# Nanobody substitutions against a DUF721 domain-containing protein

Target, a DUF721 domain-containing protein from the Parcubacteria group: MELLKKRFSSLKKDLEERTKQDRIFRELFKQTLIKIFNTDKNLKYVKNFYLKSNLVFLETKNKSFAQEVSLREAEIIKQVNQKFIFAIKRIVIK

Starting nanobody, numbered sequentially along the chain: QVQLQESGGGLVQAGGSLRLSCAASGTTYSILSMGWYRQAPGKERELVASIFSGGSTSYADSVKGRFTISRDNAKNTVYLQMNSLKPEDTAVYYCAVNTYRDNGNLTVTVYWGQGTQVTVSS

All structures and binding outcomes here were predicted by computation, not measured.

## Round 1: Asn98Glu/Val110Asn

These two CDR3 substitutions were predicted to weaken binding severely. Asn98 had hydrogen-bonded to the backbone of target Lys83 and Ile85 and packed against Ile85, while Val110 rested on target Lys83. The variant had no reliable modelled pose. Glutamate lacks asparagine's side-chain hydrogen-bond donor, and asparagine is more polar than valine, so either could have been responsible.

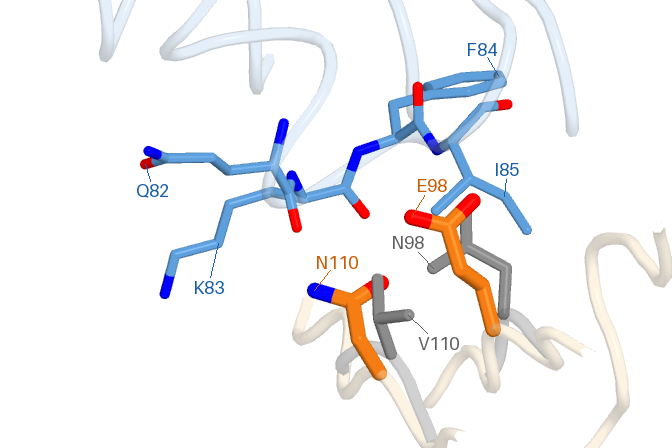
Asn98Glu/Val110Asn overlaid on the parent pose, with old side chains gray, new ones orange, and target Gln82, Lys83, Phe84 and Ile85 blue. Only one of the repeated predictions is pictured each time, with dashes for its possible hydrogen bonds; the description keeps to bonds found in a majority of the models.

## Round 2: Val110Tyr

On its own, Val110Tyr was predicted to impair binding. Valine's contact with target Lys83 gave way to an uncertain pose, perhaps because a large ring did not fit there.

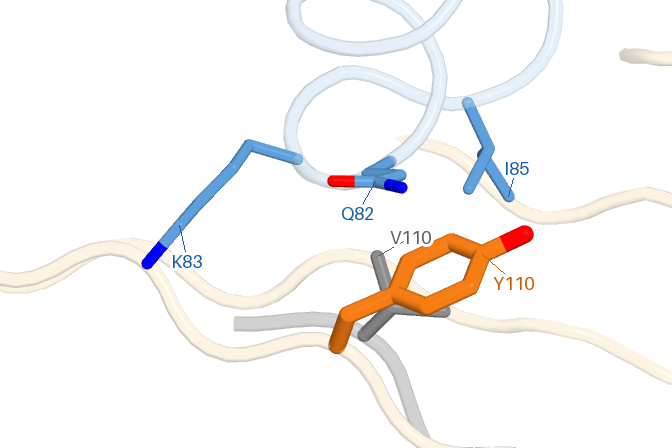
Val110Tyr overlaid on the parent pose near target Gln82, Lys83 and Ile85.

## Round 3: Ser33Arg/Gly54Asn

Predicted binding weakened sharply with this pair, and no dependable pose emerged. Ser33 in CDR1 had only grazed target Ile85, and the backbone of Gly54 in CDR2 had hydrogen-bonded to target Gln21. Arginine may have crowded the interface, or asparagine may have disturbed a turn that needed glycine's flexibility.

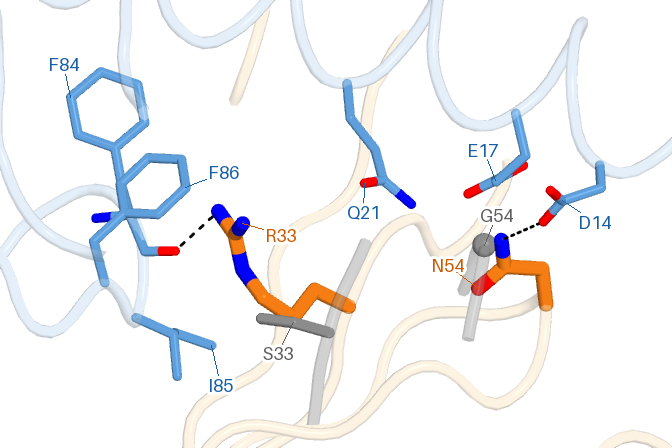
Ser33Arg/Gly54Asn with target residues including Glu17, Gln21, Phe84 and Ile85.

## Round 4: Gly35Arg/Ser50Thr

This combination was predicted to impair binding greatly. Gly35 in CDR1 had made no consistent target contact, and Ser50 in CDR2 had just brushed target Phe86. With no trustworthy new pose, the contacts offered little explanation, though both substitutions added bulk.

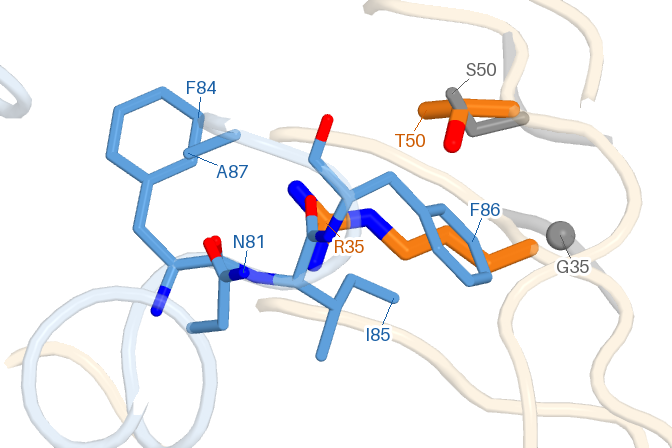
Gly35Arg/Ser50Thr overlaid on the parent pose near target Phe84, Ile85 and Phe86.

## Round 5: Ser53Thr/Val108Leu

Together, these were predicted to strengthen binding. In CDR2, Ser53 had hydrogen-bonded to target Glu17, whereas threonine packed against it. In CDR3, Val108 had touched target Leu28, and the longer leucine reached Ile24 as well. Fuller coverage of this hydrophobic helix face was a plausible benefit, although neither substitution was tested alone. The variant became the parent sequence.

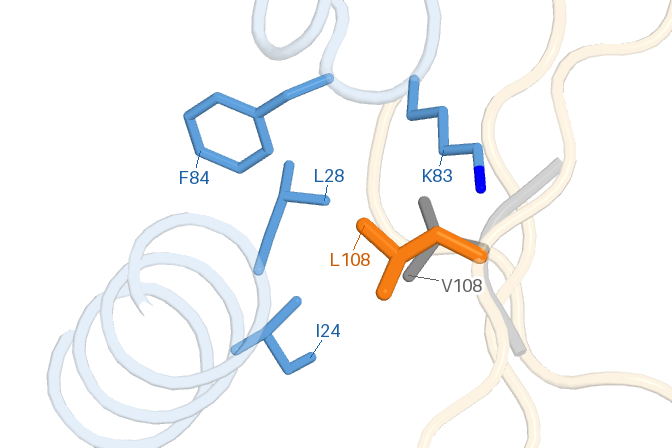
Val108Leu with target Ile24, Leu28, Lys83 and Phe84.

## Round 6: Asp102Glu

Lengthening this CDR3 acid was predicted to improve binding. Both aspartate and glutamate formed a salt bridge with target Arg23. Elsewhere, the backbone of binder Leu106 gained a hydrogen bond to target Gln31, and binder Leu108 picked up target Lys83. The extra methylene may have let the loop settle while preserving the charge pair. Glu102 was carried forward.

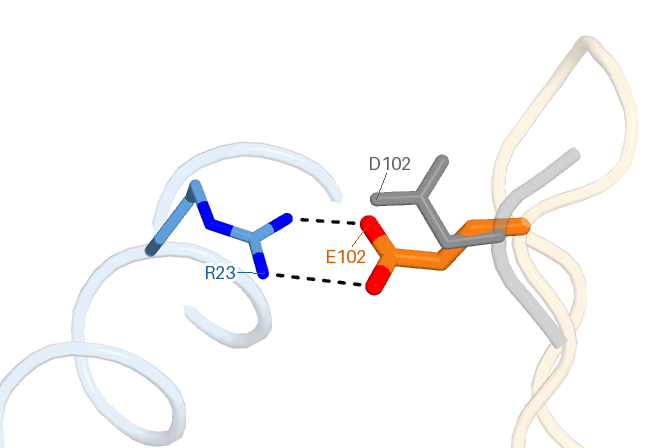
Asp102Glu with target Arg23.

## Round 7: Tyr100Gly

Tyr100Gly was predicted to weaken binding drastically. In the parent sequence, this CDR3 tyrosine hydrogen-bonded to target Lys20 and packed on Lys20 and Ile24. Glycine could supply neither side-chain interaction and probably loosened the loop, and the variant could not be placed with confidence.

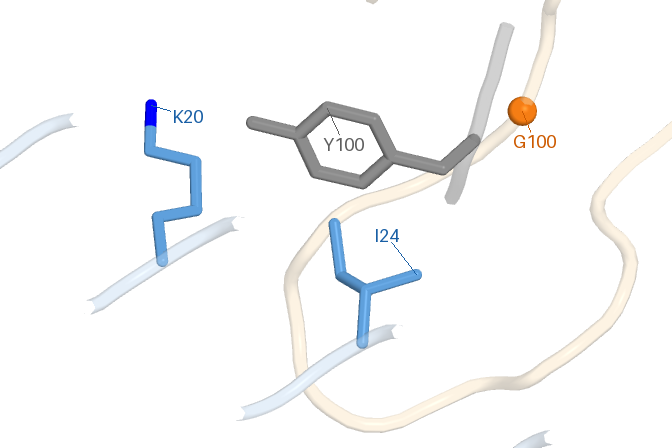
Tyr100Gly with target Lys20 and Ile24.

## Round 8: Phe52Leu/Ser56Arg

These CDR2 substitutions left predicted binding essentially unchanged. Leu52 kept phenylalanine's contacts with target Gln21, Phe84 and Phe86. Ser56 had hardly reached target Gln21, while arginine formed a salt bridge with target Asp22 and packed on Phe86, but also approached the positively charged Arg18.

Binder Ser33 and Ser50 gained hydrogen bonds to the backbone of target Ile85, and binder Thr53 gained one to target Gln21. Charge repulsion or the smaller side chain at 52 may have offset these additions. The parent sequence stayed as it was.

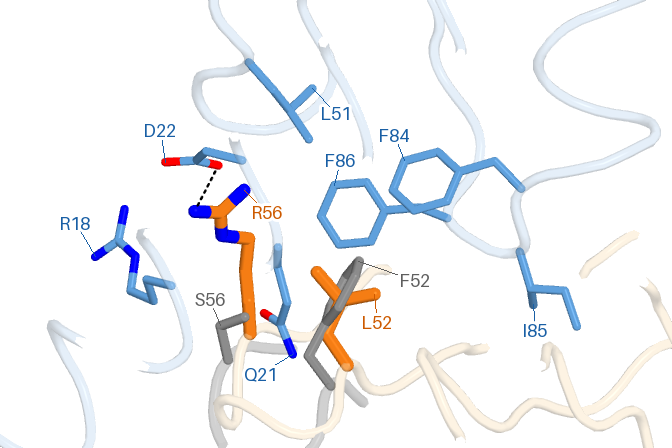
Phe52Leu/Ser56Arg with target residues including Arg18, Gln21, Asp22, Phe84 and Phe86.

## Round 9: Leu106Ser

Serine at this CDR3 position was predicted to impair binding. Leucine had packed on target Ile24 and Glu27, with its backbone bonded to Gln31, but serine held no lasting contact. Binder Leu47 also lost target Ile85, and binder Lys64 came near the like-charged target Lys89. Losing a hydrophobic anchor seemed to have shifted the wider interface.

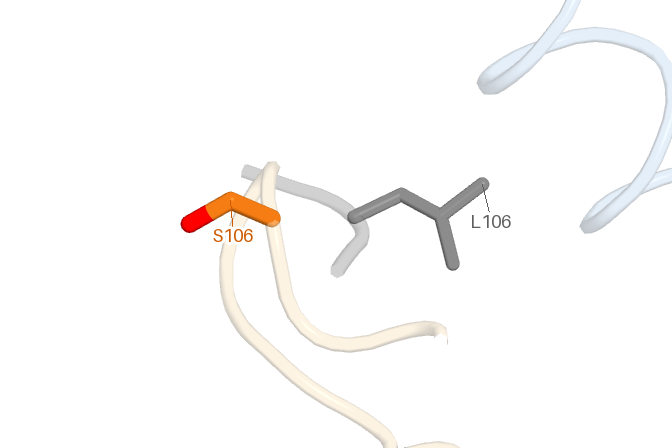
Leu106Ser, with the parent binder overlaid on the variant's pose.

## Round 10: Ser33Asn/Leu108Arg

A large loss of binding was predicted for this pair, which yielded no convincing pose. Ser33 had lain at the edge of target Ile85, while Leu108 had packed on target Ile24 and Lys83. Arginine would bring a positive charge to a hydrophobic patch beside a lysine, a likely problem, though Asn33 could also have contributed.

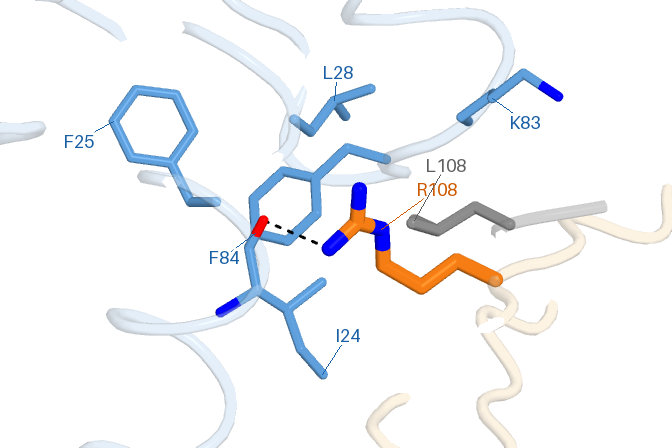
Leu108Arg with target Ile24, Phe25, Leu28, Lys83 and Phe84.

## Round 11: Ser33Thr/Asn98Val

The two substitutions were predicted to weaken binding. Thr33 packed more fully on target Ile85 than serine had. Val98 also packed there, but lost asparagine's hydrogen bonds to the backbone of target Lys83 and Ile85. Binder Ser50 gained a bond to that Ile85 backbone, while binder Val110 lost contact with the residue. The added packing apparently could not replace the amide's bonds, although the two effects were not separated.

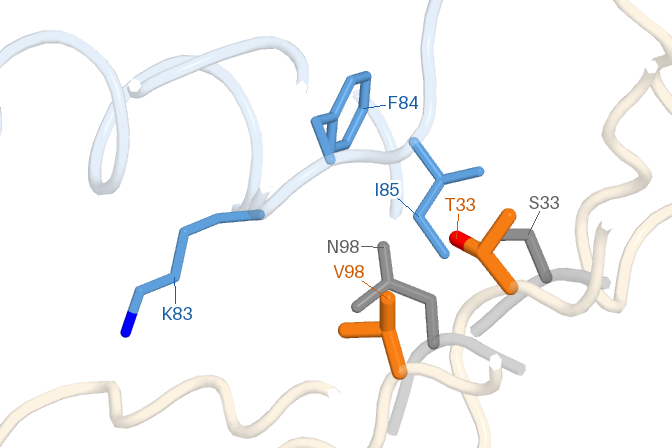
Ser33Thr/Asn98Val with target Lys83, Phe84 and Ile85.

## Round 12: Tyr100Met

Methionine was predicted to impair binding severely. Tyrosine's contacts with target Lys20 and Ile24 again gave way to an unreliable pose. Since both glycine and a sizeable hydrophobic side chain fared badly, the position probably needed the flat ring, its hydroxyl, or both.

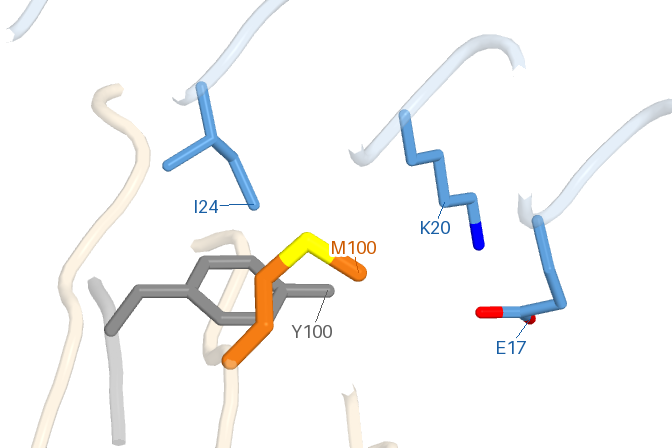
Tyr100Met with target Glu17, Lys20 and Ile24.

## Round 13: Asn98Tyr/Leu106Ser

This pair was predicted to weaken binding greatly, and its pose was uncertain. It removed both the amide that bonded to the backbone of target Lys83 and Ile85 and the leucine lying on target Ile24 and Glu27. Leu106Ser alone had been less damaging, suggesting that the bulky Tyr98 added a penalty.

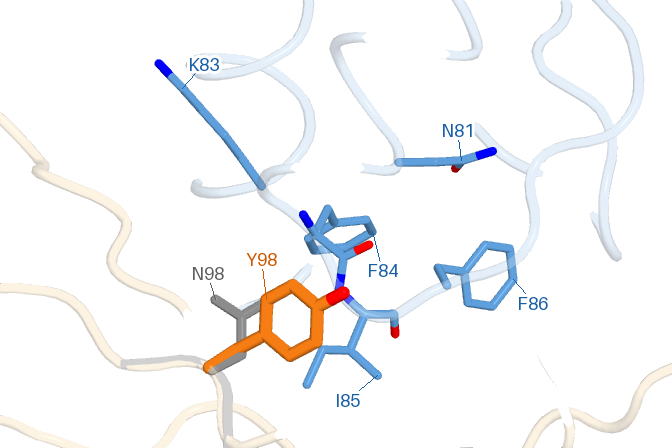
Asn98Tyr overlaid on the parent pose near target Lys83, Phe84, Ile85 and Phe86.

## Round 14: Ser33Gly/Ser56Arg

In combination, these were predicted to improve binding. Gly33, like serine, scarcely met target Ile85, while Arg56 exchanged a marginal contact with target Gln21 for a salt bridge to Asp22. Binder Tyr37 gained a hydrogen bond to the backbone of target Ile85, and binder Ser50 packed on target Phe86. Meanwhile, framework Leu47 lost both those target residues, and binder Asp61 lost its salt bridge to target Lys89.

Arg56 had also appeared in the neutral round 8, so the gain could not be assigned to it alone. Glycine may have made room for a slightly different fit. Both substitutions entered the parent sequence.

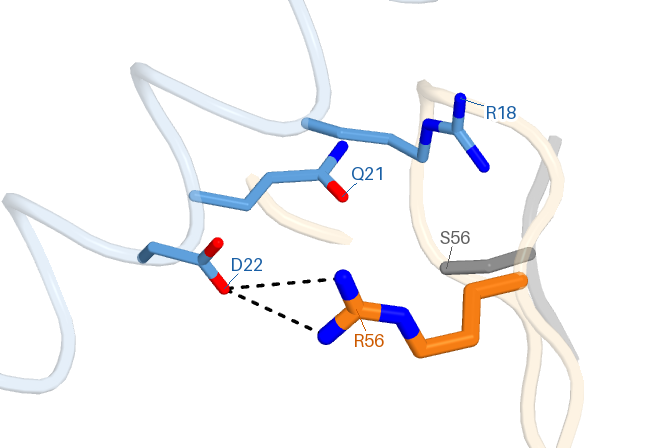
Ser56Arg with target Arg18, Gln21 and Asp22.

## Round 15: Leu32Phe

Enlarging this CDR1 residue was predicted to impair binding. Phenylalanine kept leucine's contacts with target Gln21, Ile24 and Phe84 and added Phe86, while binder Tyr100 gained a hydrogen bond to target Lys20. The contacts did not explain the loss, though the rigid ring may have fitted less comfortably.

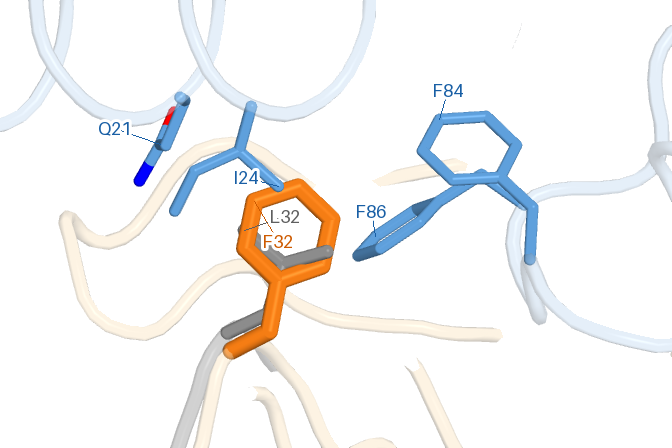
Leu32Phe with target Gln21, Ile24, Phe84 and Phe86.

## Round 16: Phe52Trp

Phe52Trp was predicted to strengthen binding. Tryptophan packed on the same target residues, Gln21, Phe84 and Phe86, probably covering them more fully. Binder Leu47 regained target Phe86, the backbone of binder Thr53 bonded to target Gln21, and binder Tyr100 bonded to target Lys20. Trp52 was kept.

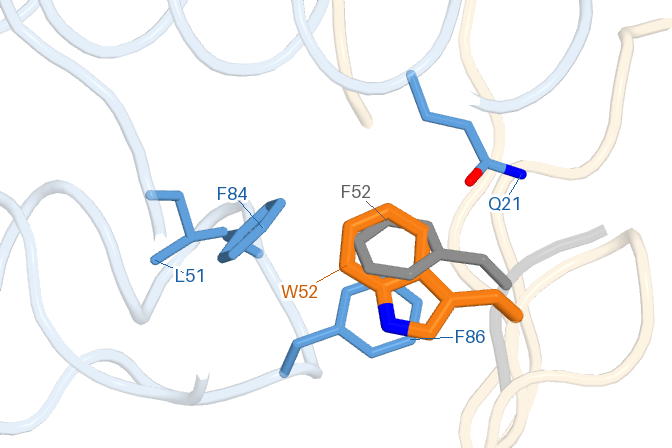
Phe52Trp with target Gln21, Leu51, Phe84 and Phe86.

## The resulting design

The best design carried Ser33Gly/Phe52Trp/Ser53Thr/Ser56Arg/Asp102Glu/Val108Leu. It had a confidently modelled interface and was predicted to bind far better than the starting nanobody.

Final sequence: QVQLQESGGGLVQAGGSLRLSCAASGTTYSILGMGWYRQAPGKERELVASIWTGGRTSYADSVKGRFTISRDNAKNTVYLQMNSLKPEDTAVYYCAVNTYRENGNLTLTVYWGQGTQVTVSS

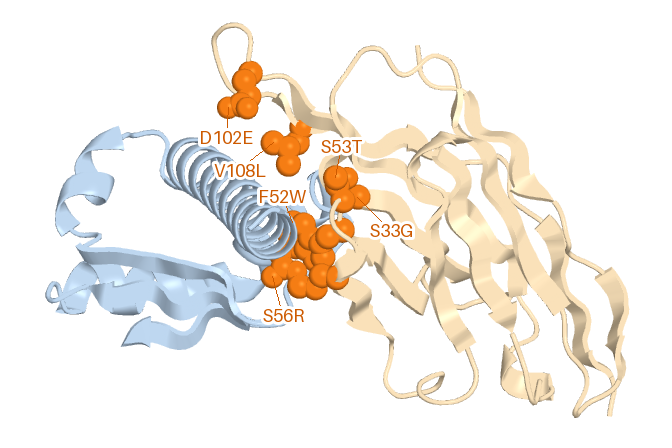
The final complex, with the target pale blue, the binder pale orange and the substituted side chains as orange spheres.

## What this target wants from a binder

The predictions favored hydrophobic coverage of two target surfaces. On the helix, binder Leu106 and Leu108 covered Ile24, Glu27 and Leu28, with Tyr100 bridging Lys20 and Ile24. On the Phe84–Phe86 loop, they favored a large aromatic at binder position 52, leucine at 32 and a compact valine at 110, supported by framework Tyr37 and Leu47.

The favored polar side chains had specific partners: binder Asn98 for the backbone of target Lys83 and Ile85, and binder Glu102 for target Arg23. Gly33, Thr53 and Arg56 were favored only in combinations. In the final model, Arg56 bonded to target Gln21 rather than Asp22 and sat near Arg18, so its salt bridge was not dependable.

The predictions argued against replacing Tyr100, shrinking Leu106 to serine, or putting rings at 32 or 110. Evidence from paired substitutions also cautioned against replacing Asn98, charging position 108, or adding bulk at 33 and 35.